# Antibody substitutions against a helix-turn-helix protein

The target is a helix-turn-helix type 11 domain-containing protein from Enterobacteriaceae: MAPSPRSRSAERLVEIIIALHRNGSVNRRDLMQKFGITERTVYRDLQALSPIIEHDGKGRYQLLPTYQPCRCVHCPEANDKSSQG

The starting antibody Fv, with each chain numbered sequentially: VH: EVQLVQSGAEVKKPGASVKVSCKASGYTFTDFEIHWVRQAPGQGLEWIGGINAFDGQAKYRQKFQGRVTMTADTSTSTVYMELSSLRSEDTAVYYCARGFGYDSSGSSDSYSAVWGQGTLVTVSS VL: DVQVTQSPSSLSASVGDRVTITCRSSQSLVDSDGWNDLSWYLHKPGKAPQLLIYEASNRASGVPDRFSGSGSGTDFTLTISSLQPEDFATYYCMQDYNDPWTFGQGTKVEIK

The two are predicted to dock like this:
């Protein structure tokens, strides 16, 4: 039984978020190919994710810095200081 | 403010070429496609083609294939549409319009709601 | 190419009238997420086309609520519930489901 359009869209958005965390960025053509969807559908997905992503001006989309995993250069000092007692 | 501003009216003879510009402002130019639509006197709206501003890839309606070229200049945020081998039936008002894209400001109403003011091209002998 | 055909080609109406314009597509315009890729535009001479309705039923920003769109698949309707003086214009449906974009032939709404 095929999933509903709403269920398919929700699952796709989750997969895109996972890819953003895992790989750092995504591009439209890879998303089209991975999900078998049109570029229009990809733009709708990316627009739904606009609160947490940005376009790099070169066709890739990445998490805004606020939502990126910490890379140890500027990890929140509060976490480090709470471990010192 | 999102705007598309087109170049001025042109008068051409049959067989000549015309190049119409469409300068974008108020948004990230490479995030959206730009499409061209025309209206000849007494006729309806007709799609000519569109261009992806990011990579410059264009698609044209078959009837214009071979006569139309669309280009994008990211340094000036400007799209150009050039139509060659002009005929009297090419007399029309030519519009650029923003197509699908990603709106970094988060607006969900970004479908082709932004159009240029139109450019009258007159082809007469 | 996907063809869209409007009916009627023209109509005469008075201020306050309810106006209905139909658009029929040669194939379904429902995409994989259930969106109908059909828009309605208003066009007056000397002005750029104005988006009224997108995705069959959503009013564009700033469009009065007397304009409504309905339909799905192949059959779509634009309704103006109470025609105002500024509504005398030519109306177009447009599909952007597939390239090329195609417009209906237009419906001219004239003063009776």
């Amino acid at each position: 039984m095929a999933p509903s359009p709403r269920s398919r869209s929700a699952e796709r958005l989750v997969e895109i978020i996972i890819a953003l965390h895992r790989n750092g960025s995504v591009n439209r053509r890879d998303l089209m190919q991975k999900f078998g969807i049109t570029e229009r559908t990809v733009y709708r997905d990316l627009q739904a994710l606009s609160p947490i992503i940005e376009h790099d001006g070169k066709g890739r989309y990445q998490l805004l810095p606020t939502y990126q995993p910490c890379r140890c250069v500027h990890c929140p000092e509060a976490n480090d200081k709470s471990s010192q007692g | 403010e999102v705007q598309l501003v087109q170049s001025g009216a042109e008068v051409k003879k049959p067989g000549a070429s015309v190049k119409v510009s469409c300068k974008a402002s108020g948004y990230t130019f490479t995030d959206f496609e730009i499409h061209w639509v025309r209206q000849a006197p007494g006729q309806g709206l007709e799609w000519i083609g569109g261009i992806n501003a990011f990579d410059g890839q264009a698609k044209y309606r078959q009837k214009f294939q071979g006569r139309v070229t669309m280009t994008a200049d990211t340094s000036t945020s400007t799209v150009y549409m050039e139509l060659s081998s002009l005929r009297s039936e090419d007399t029309a008002v030519y519009y650029c319009a923003r197509g699908f894209g990603y709106d970094s400001s988060g607006s969900s109403d970004s479908y082709s709601a932004v159009w240029g003011q139109g450019t009258l091209v007159t082809v007469s002998s | 190419d996907v063809q869209v055909t409007q009916s009627p080609s023209s109509l005469s109406a008075s201020v306050g009238d309810r106006v209905t314009i139909t658009c029929r597509s040669s194939q379904s315009l429902v995409d994989s997420d259930g969106w109908n890729d059909l828009s309605w535009y208003l066009h007056k001479p000397g002005k750029a086309p104005q988006l009224l309705i997108y995705e069959a039923s959503n009013r564009a920003s700033g469009v009065p609520d007397r304009f409504s769109g309905s339909g799905s698949g192949t059959d779509f309707t634009l309704t103006i519930s109470s025609l105002q003086p500024e509504d005398f214009a030519t109306y177009y449906c447009m599909q952007d489901y597939n390239d090329p974009w195609t417009f209906g032939q237009g419906t001219k709404v004239e003063i009776k």

All structures and outcomes here are computed predictions, and none rests on a binding measurement.

## Light D33K

What happens when light D33K reverses a charge in CDR-L1? Predicted affinity falls sharply. Light Asp33 forms a salt bridge with target Arg12, although it also lies near target Asp45. The lysine candidate cannot be placed reliably, so repulsion from Arg12 is only a likely explanation.

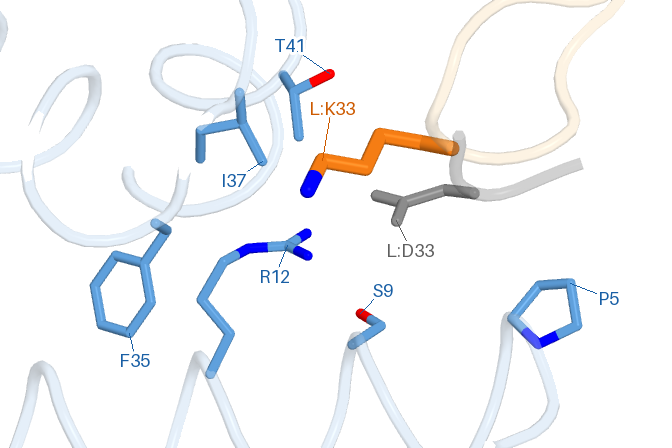
Light D33K overlaid on the earlier pose near target Ser9 and Arg12, with the old side chain gray, the new one orange and target residues blue. The close-ups each come from a single predicted structure, whose polar contacts are dashed; the discussion ignores those that don't recur across predictions.

## Heavy F54M/light E55R

How does heavy F54M/light E55R fare? It is expected to be a weaker binder. Heavy Phe54 in CDR-H2 rests against target Lys58 and Gly59, while light Glu55 in CDR-L2 pairs with target Arg44. Setting arginine against arginine may hurt, but the new pose is uncertain and neither substitution is tested alone.

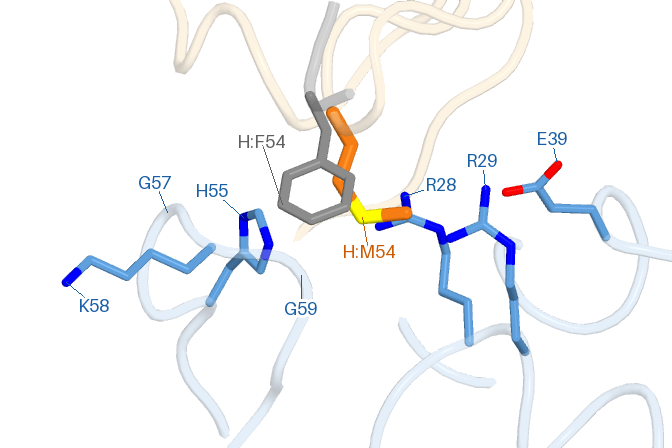
Heavy F54M overlaid on the earlier pose near target Lys58 and Gly59.

## Heavy D103Q/light D37W

What follows when heavy D103Q/light D37W removes two acids? Predicted affinity holds about level. In CDR-H3, heavy Gln103 keeps the hydrogen bond to target Gln47, which needs only its backbone. In CDR-L1, light Trp37 trades salt bridges with target Arg40 and Arg44 for packing against both, which may compensate. The starting design remains the current lead.

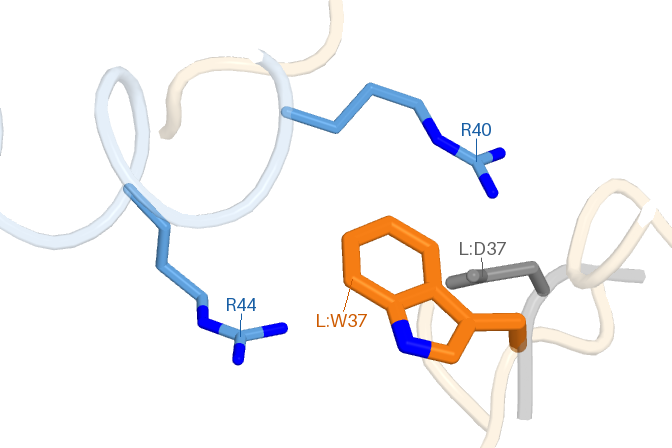
Light D37W beside target Arg40 and Arg44.

## Heavy T30E/D103Y

Does heavy T30E/D103Y make a difference? It is predicted to be tolerated, without gain. Heavy position 30 in CDR-H1 only grazes target His55 either way, and heavy Tyr103 retains the backbone bond to target Gln47. Elsewhere, new light-chain contacts with target Thr38 and Thr41 may offset a lost hydrogen bond to His55.

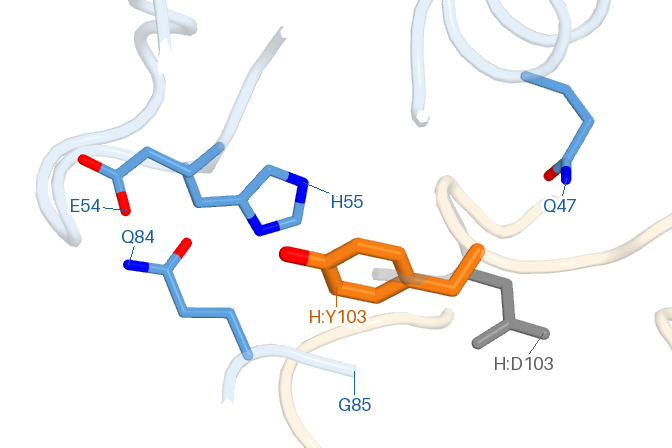
Heavy D103Y with target Gln47, Glu54 and His55.

## Light D33Y

What does a neutral aromatic side chain do in light D33Y? Predicted affinity is lower. Tyrosine cannot reproduce the aspartate's salt bridge to target Arg12. No dependable pose emerges, but the result suggests that losing the negative charge is costly even without reversing it.

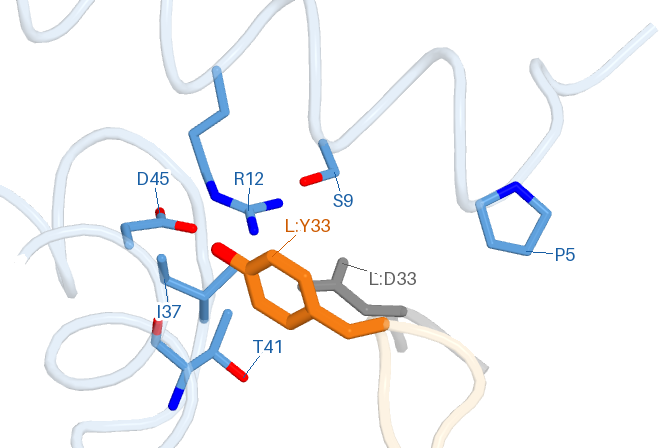
Light D33Y overlaid on the earlier pose near target Arg12 and Asp45.

## Heavy G106E

How does CDR-H3 respond to an extra acid, heavy G106E? Predicted affinity is essentially unchanged. Glycine and glutamate both merely skim target Gln47 and Ser50, so the charge finds no partner. A new hydrogen bond from light Asp31 to target Thr41 brings no evident benefit.

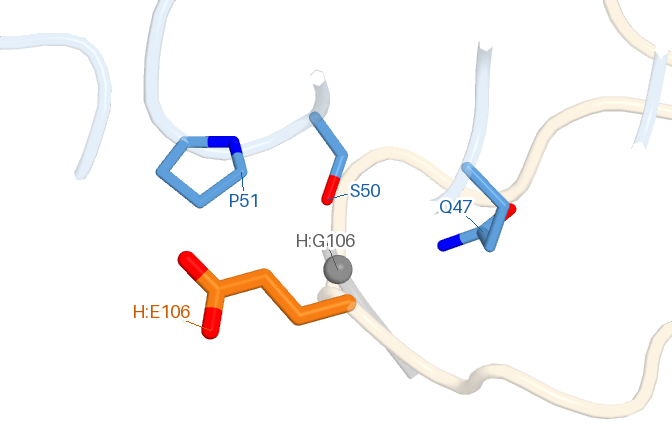
Heavy G106E near target Gln47, Ser50 and Pro51.

## Heavy D103G

What if heavy D103G removes a side chain altogether? Predicted affinity rises, and this candidate becomes the current lead. Heavy position 103 gives up its backbone bond to target Gln47, and heavy Gly101 forms one instead. Heavy Tyr102 stops packing against Gln47, while light Asp31 bonds to target Thr41. Since glutamine and tyrosine bring no gain here in their paired candidates, loop flexibility seems a likelier cause than charge removal.

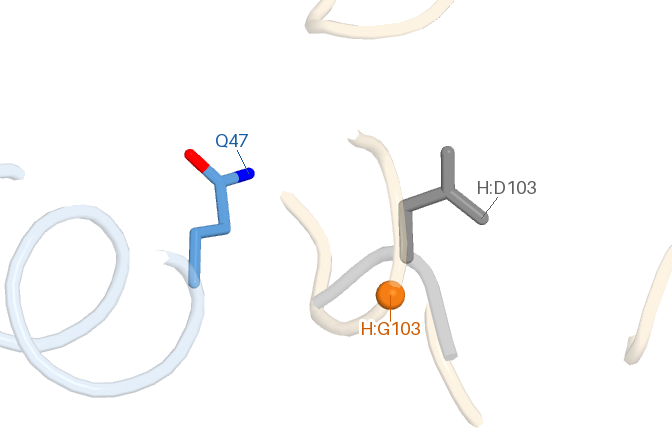
Heavy D103G beside target Gln47.

## Light W35D

What comes of exchanging a CDR-L1 ring for an acid in light W35D? The candidate is expected to be a much weaker binder. Light Trp35 lies against target Arg44. Aspartate might seem a natural partner for arginine, but it offers little packing surface. That loss may be the cause, though the new geometry is unresolved.

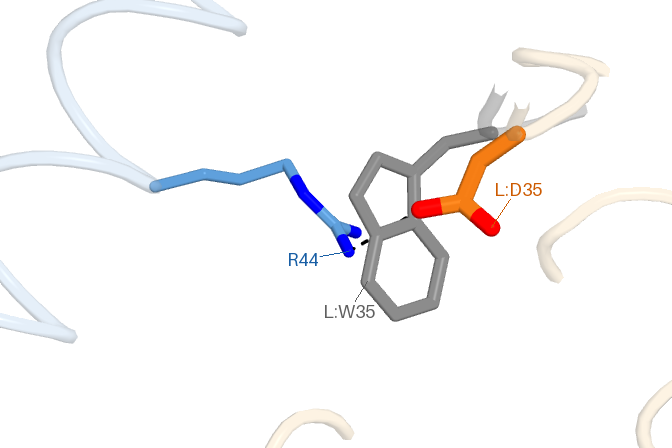
Light W35D beside target Arg44.

## Light D33W

How does the largest side chain perform in light D33W? It is predicted to be damaging. The tryptophan contacts target Ser9, Leu13, Arg44, Asp45 and Ala48 and hydrogen-bonds to Asp45. However, the salt bridge to target Arg12 disappears, as do heavy-chain bonds to target His55 and Gln47. The added contacts, including bonds elsewhere to target Tyr43 and Arg12, apparently fail to repay those losses.

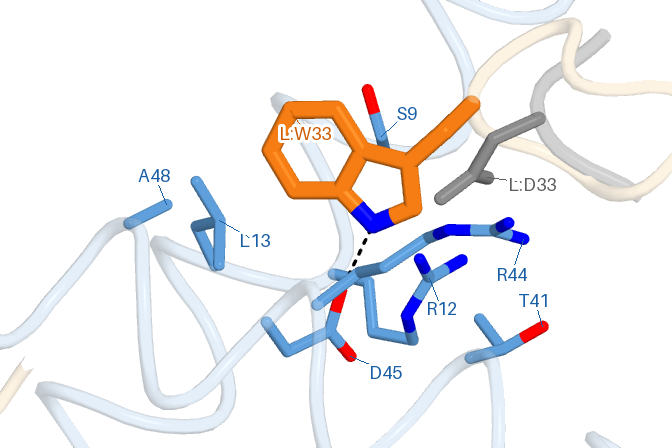
Light D33W among target Ser9, Arg12, Leu13, Arg44 and Asp45.

## Heavy F100T

What is the effect of a small polar residue in CDR-H3, heavy F100T? Predicted affinity is far lower. Heavy Phe100 sits against target Glu39, Arg40 and Tyr43. Threonine is probably too short to cover that helical surface, although there is no trustworthy pose to confirm it.

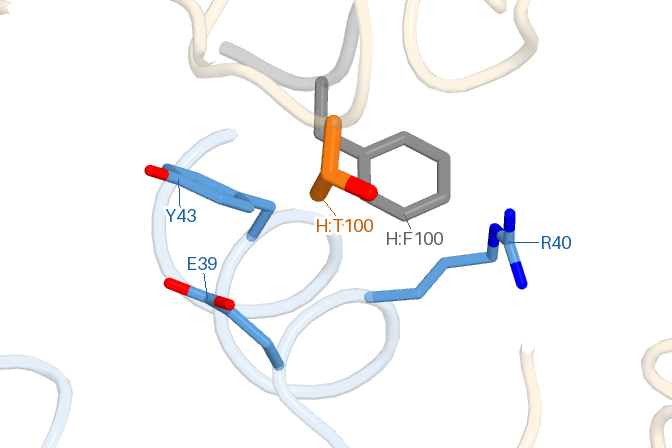
Heavy F100T near target Glu39, Arg40 and Tyr43.

## Heavy Y102F

Does the hydroxyl removed by heavy Y102F matter? Predicted affinity is higher without it, making this candidate the current lead. Both rings nestle among target Leu46, Ser50, Ile53, Glu54, His55 and Tyr61, but only tyrosine bonds to the Ile53 backbone. That bond may not cover the cost of burying a hydroxyl in a partly hydrophobic site. Heavy Ser110 also gains a backbone bond to target Arg40, and light Asp33 meets target Ser9.

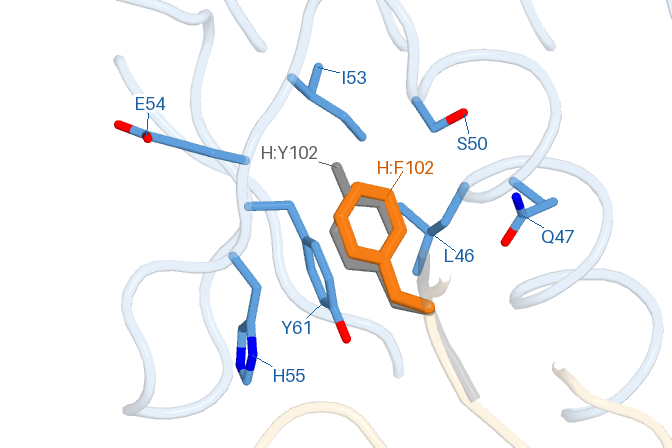
Heavy Y102F among target Leu46, Ser50, Ile53 and Tyr61.

## Heavy S105Y

What does another CDR-H3 ring, heavy S105Y, bring? Predicted affinity falls. Serine only brushes target Gln47, whereas tyrosine reaches target Ala48 and Pro51 and makes a backbone bond to target Ser50. Heavy Tyr111 replaces heavy Ser110 in bonding to target Arg40, and light Asp33 loses its packing with target Ser9. These contacts do not clearly explain the decline.

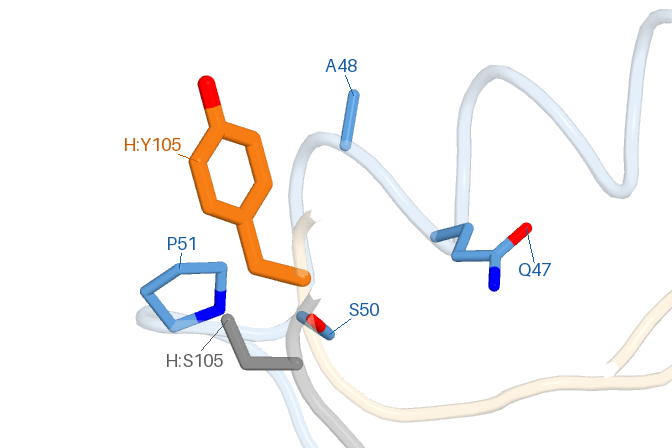
Heavy S105Y near target Ala48, Ser50 and Pro51.

## Heavy S104R

How does a long, positive side chain fare in heavy S104R? Predicted affinity stays about the same. The serine's backbone bond to target Gln47 gives way to arginine bonds with the backbones of target Ser50 and Ile53, while heavy Ser110 releases target Arg40. The exchange appears even and is not kept.

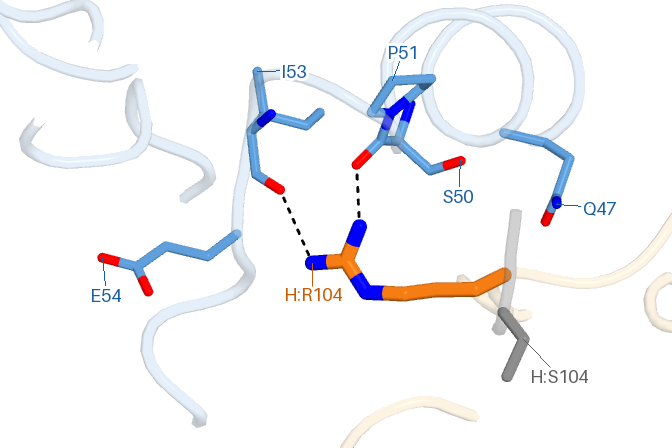
Heavy S104R near target Gln47, Ser50 and Ile53.

## Light W35I

What if light W35I swaps the ring for a branched hydrocarbon? The substitution is predicted to be tolerated, though it is not carried forward. Isoleucine leans on target Arg44 as tryptophan does. Taken with the aspartate result, this suggests that the position needs nonpolar surface, which need not be aromatic.

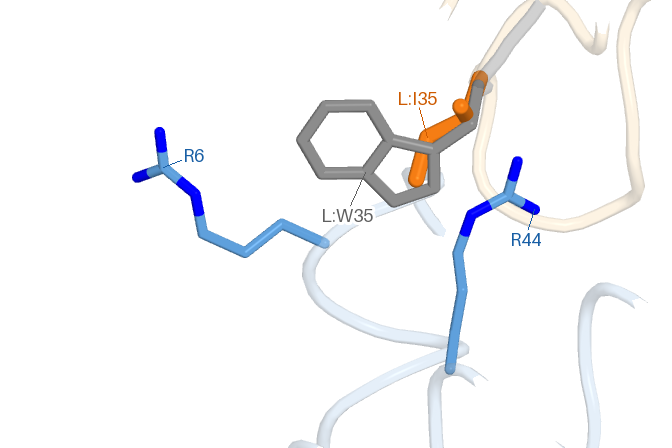
Light W35I with target Arg6 and Arg44.

## Heavy S104T

Does one added methyl group, heavy S104T, register? Predicted affinity hardly moves, and the current lead stands. Threonine loses serine's backbone bond to target Gln47 and keeps only a glancing contact. As with arginine, that bond appears dispensable.

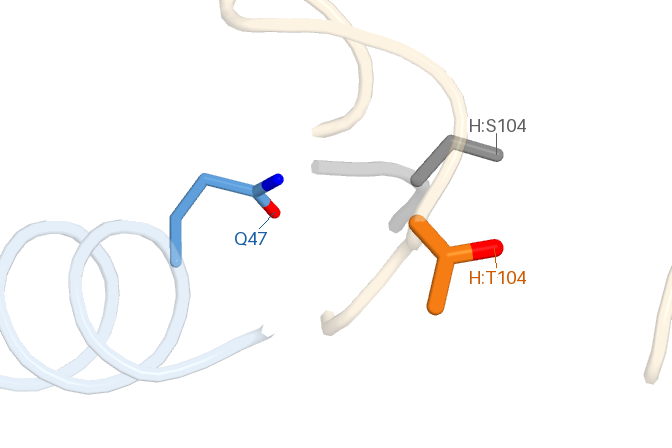
Heavy S104T beside target Gln47.

## Heavy F100W/G103D

What happens when heavy F100W/G103D enlarges a ring and restores an aspartate? The candidate is expected to be a stronger binder and becomes the current lead. Heavy Trp100 covers target Glu39, Arg40 and Tyr43 as phenylalanine does, and heavy Asp103 regains the backbone bond to target Gln47.

Heavy Phe102 now also meets Gln47, and light Glu55 adds a salt bridge to target Arg40, although heavy-chain bonds to target Arg40 and Arg44 and packing at target Ser9 are lost. The broader ring plausibly helps, but the two substitutions cannot be credited separately.

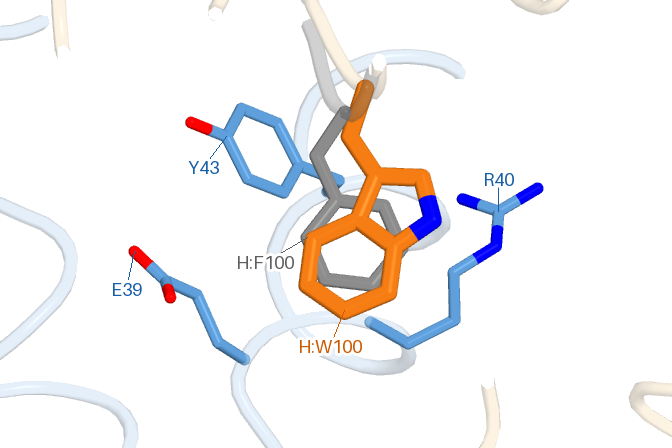
Heavy F100W against target Glu39, Arg40 and Tyr43.

## Heavy G101W

What results when heavy G101W places a ring between two others? The substitution is predicted to be damaging. Like glycine, tryptophan makes only marginal contact with target Tyr43 and Gln47, and it also grazes target Arg40. Heavy Phe54 meanwhile shifts from target Lys58 to Gly57. The contacts explain little, but the loop may need glycine's backbone freedom.

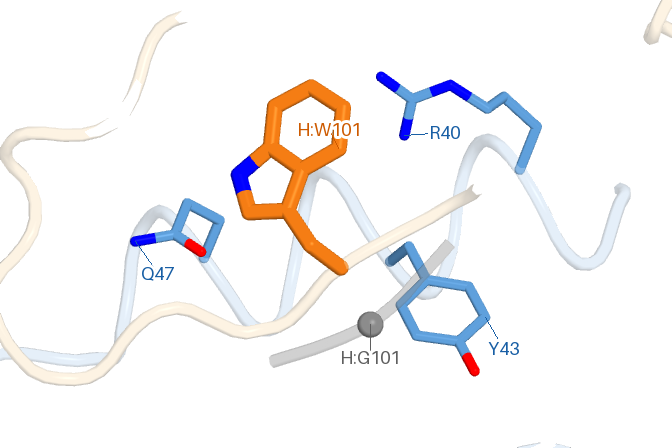
Heavy G101W near target Arg40, Tyr43 and Gln47.

## Heavy F100W/Y102F

The best design overall differs from the start only by heavy F100W/Y102F, since heavy position 103 returns to aspartate. Its predicted affinity is far higher than the start's, and its interface is modelled with moderate confidence.

Its sequence is: VH: EVQLVQSGAEVKKPGASVKVSCKASGYTFTDFEIHWVRQAPGQGLEWIGGINAFDGQAKYRQKFQGRVTMTADTSTSTVYMELSSLRSEDTAVYYCARGWGFDSSGSSDSYSAVWGQGTLVTVSS VL: DVQVTQSPSSLSASVGDRVTITCRSSQSLVDSDGWNDLSWYLHKPGKAPQLLIYEASNRASGVPDRFSGSGSGTDFTLTISSLQPEDFATYYCMQDYNDPWTFGQGTKVEIK

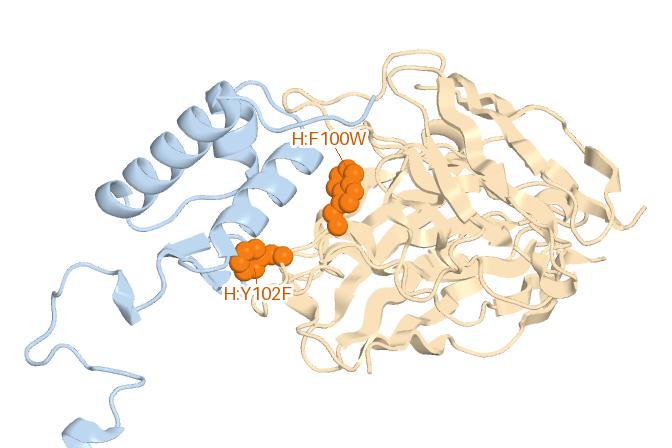
The final complex, with the target pale blue, the binder pale orange and heavy Trp100 and Phe102 as orange spheres.

The predictions favor two aromatic anchors in CDR-H3: a large ring at heavy 100 against target Glu39, Arg40 and Tyr43, and phenylalanine at heavy 102 among target Leu46, Ile53 and Tyr61. Glycine is preferred to tryptophan between them, while heavy 103, 104 and 106 are more permissive.

On the light chain, they favor aspartate at 33 facing target Arg12 and a hydrophobic side chain at 35 against target Arg44. Light Asp31, Asp37, Glu55 and Asp96 supply further acids around target Arg40 and Arg44, though Asp37 appears replaceable. The predictions argue against turning light 33 or, less certainly, light 55 positive, putting small polar residues at heavy 100 or light 35, and adding bulky rings at light 33 or heavy 105 merely to gain contacts.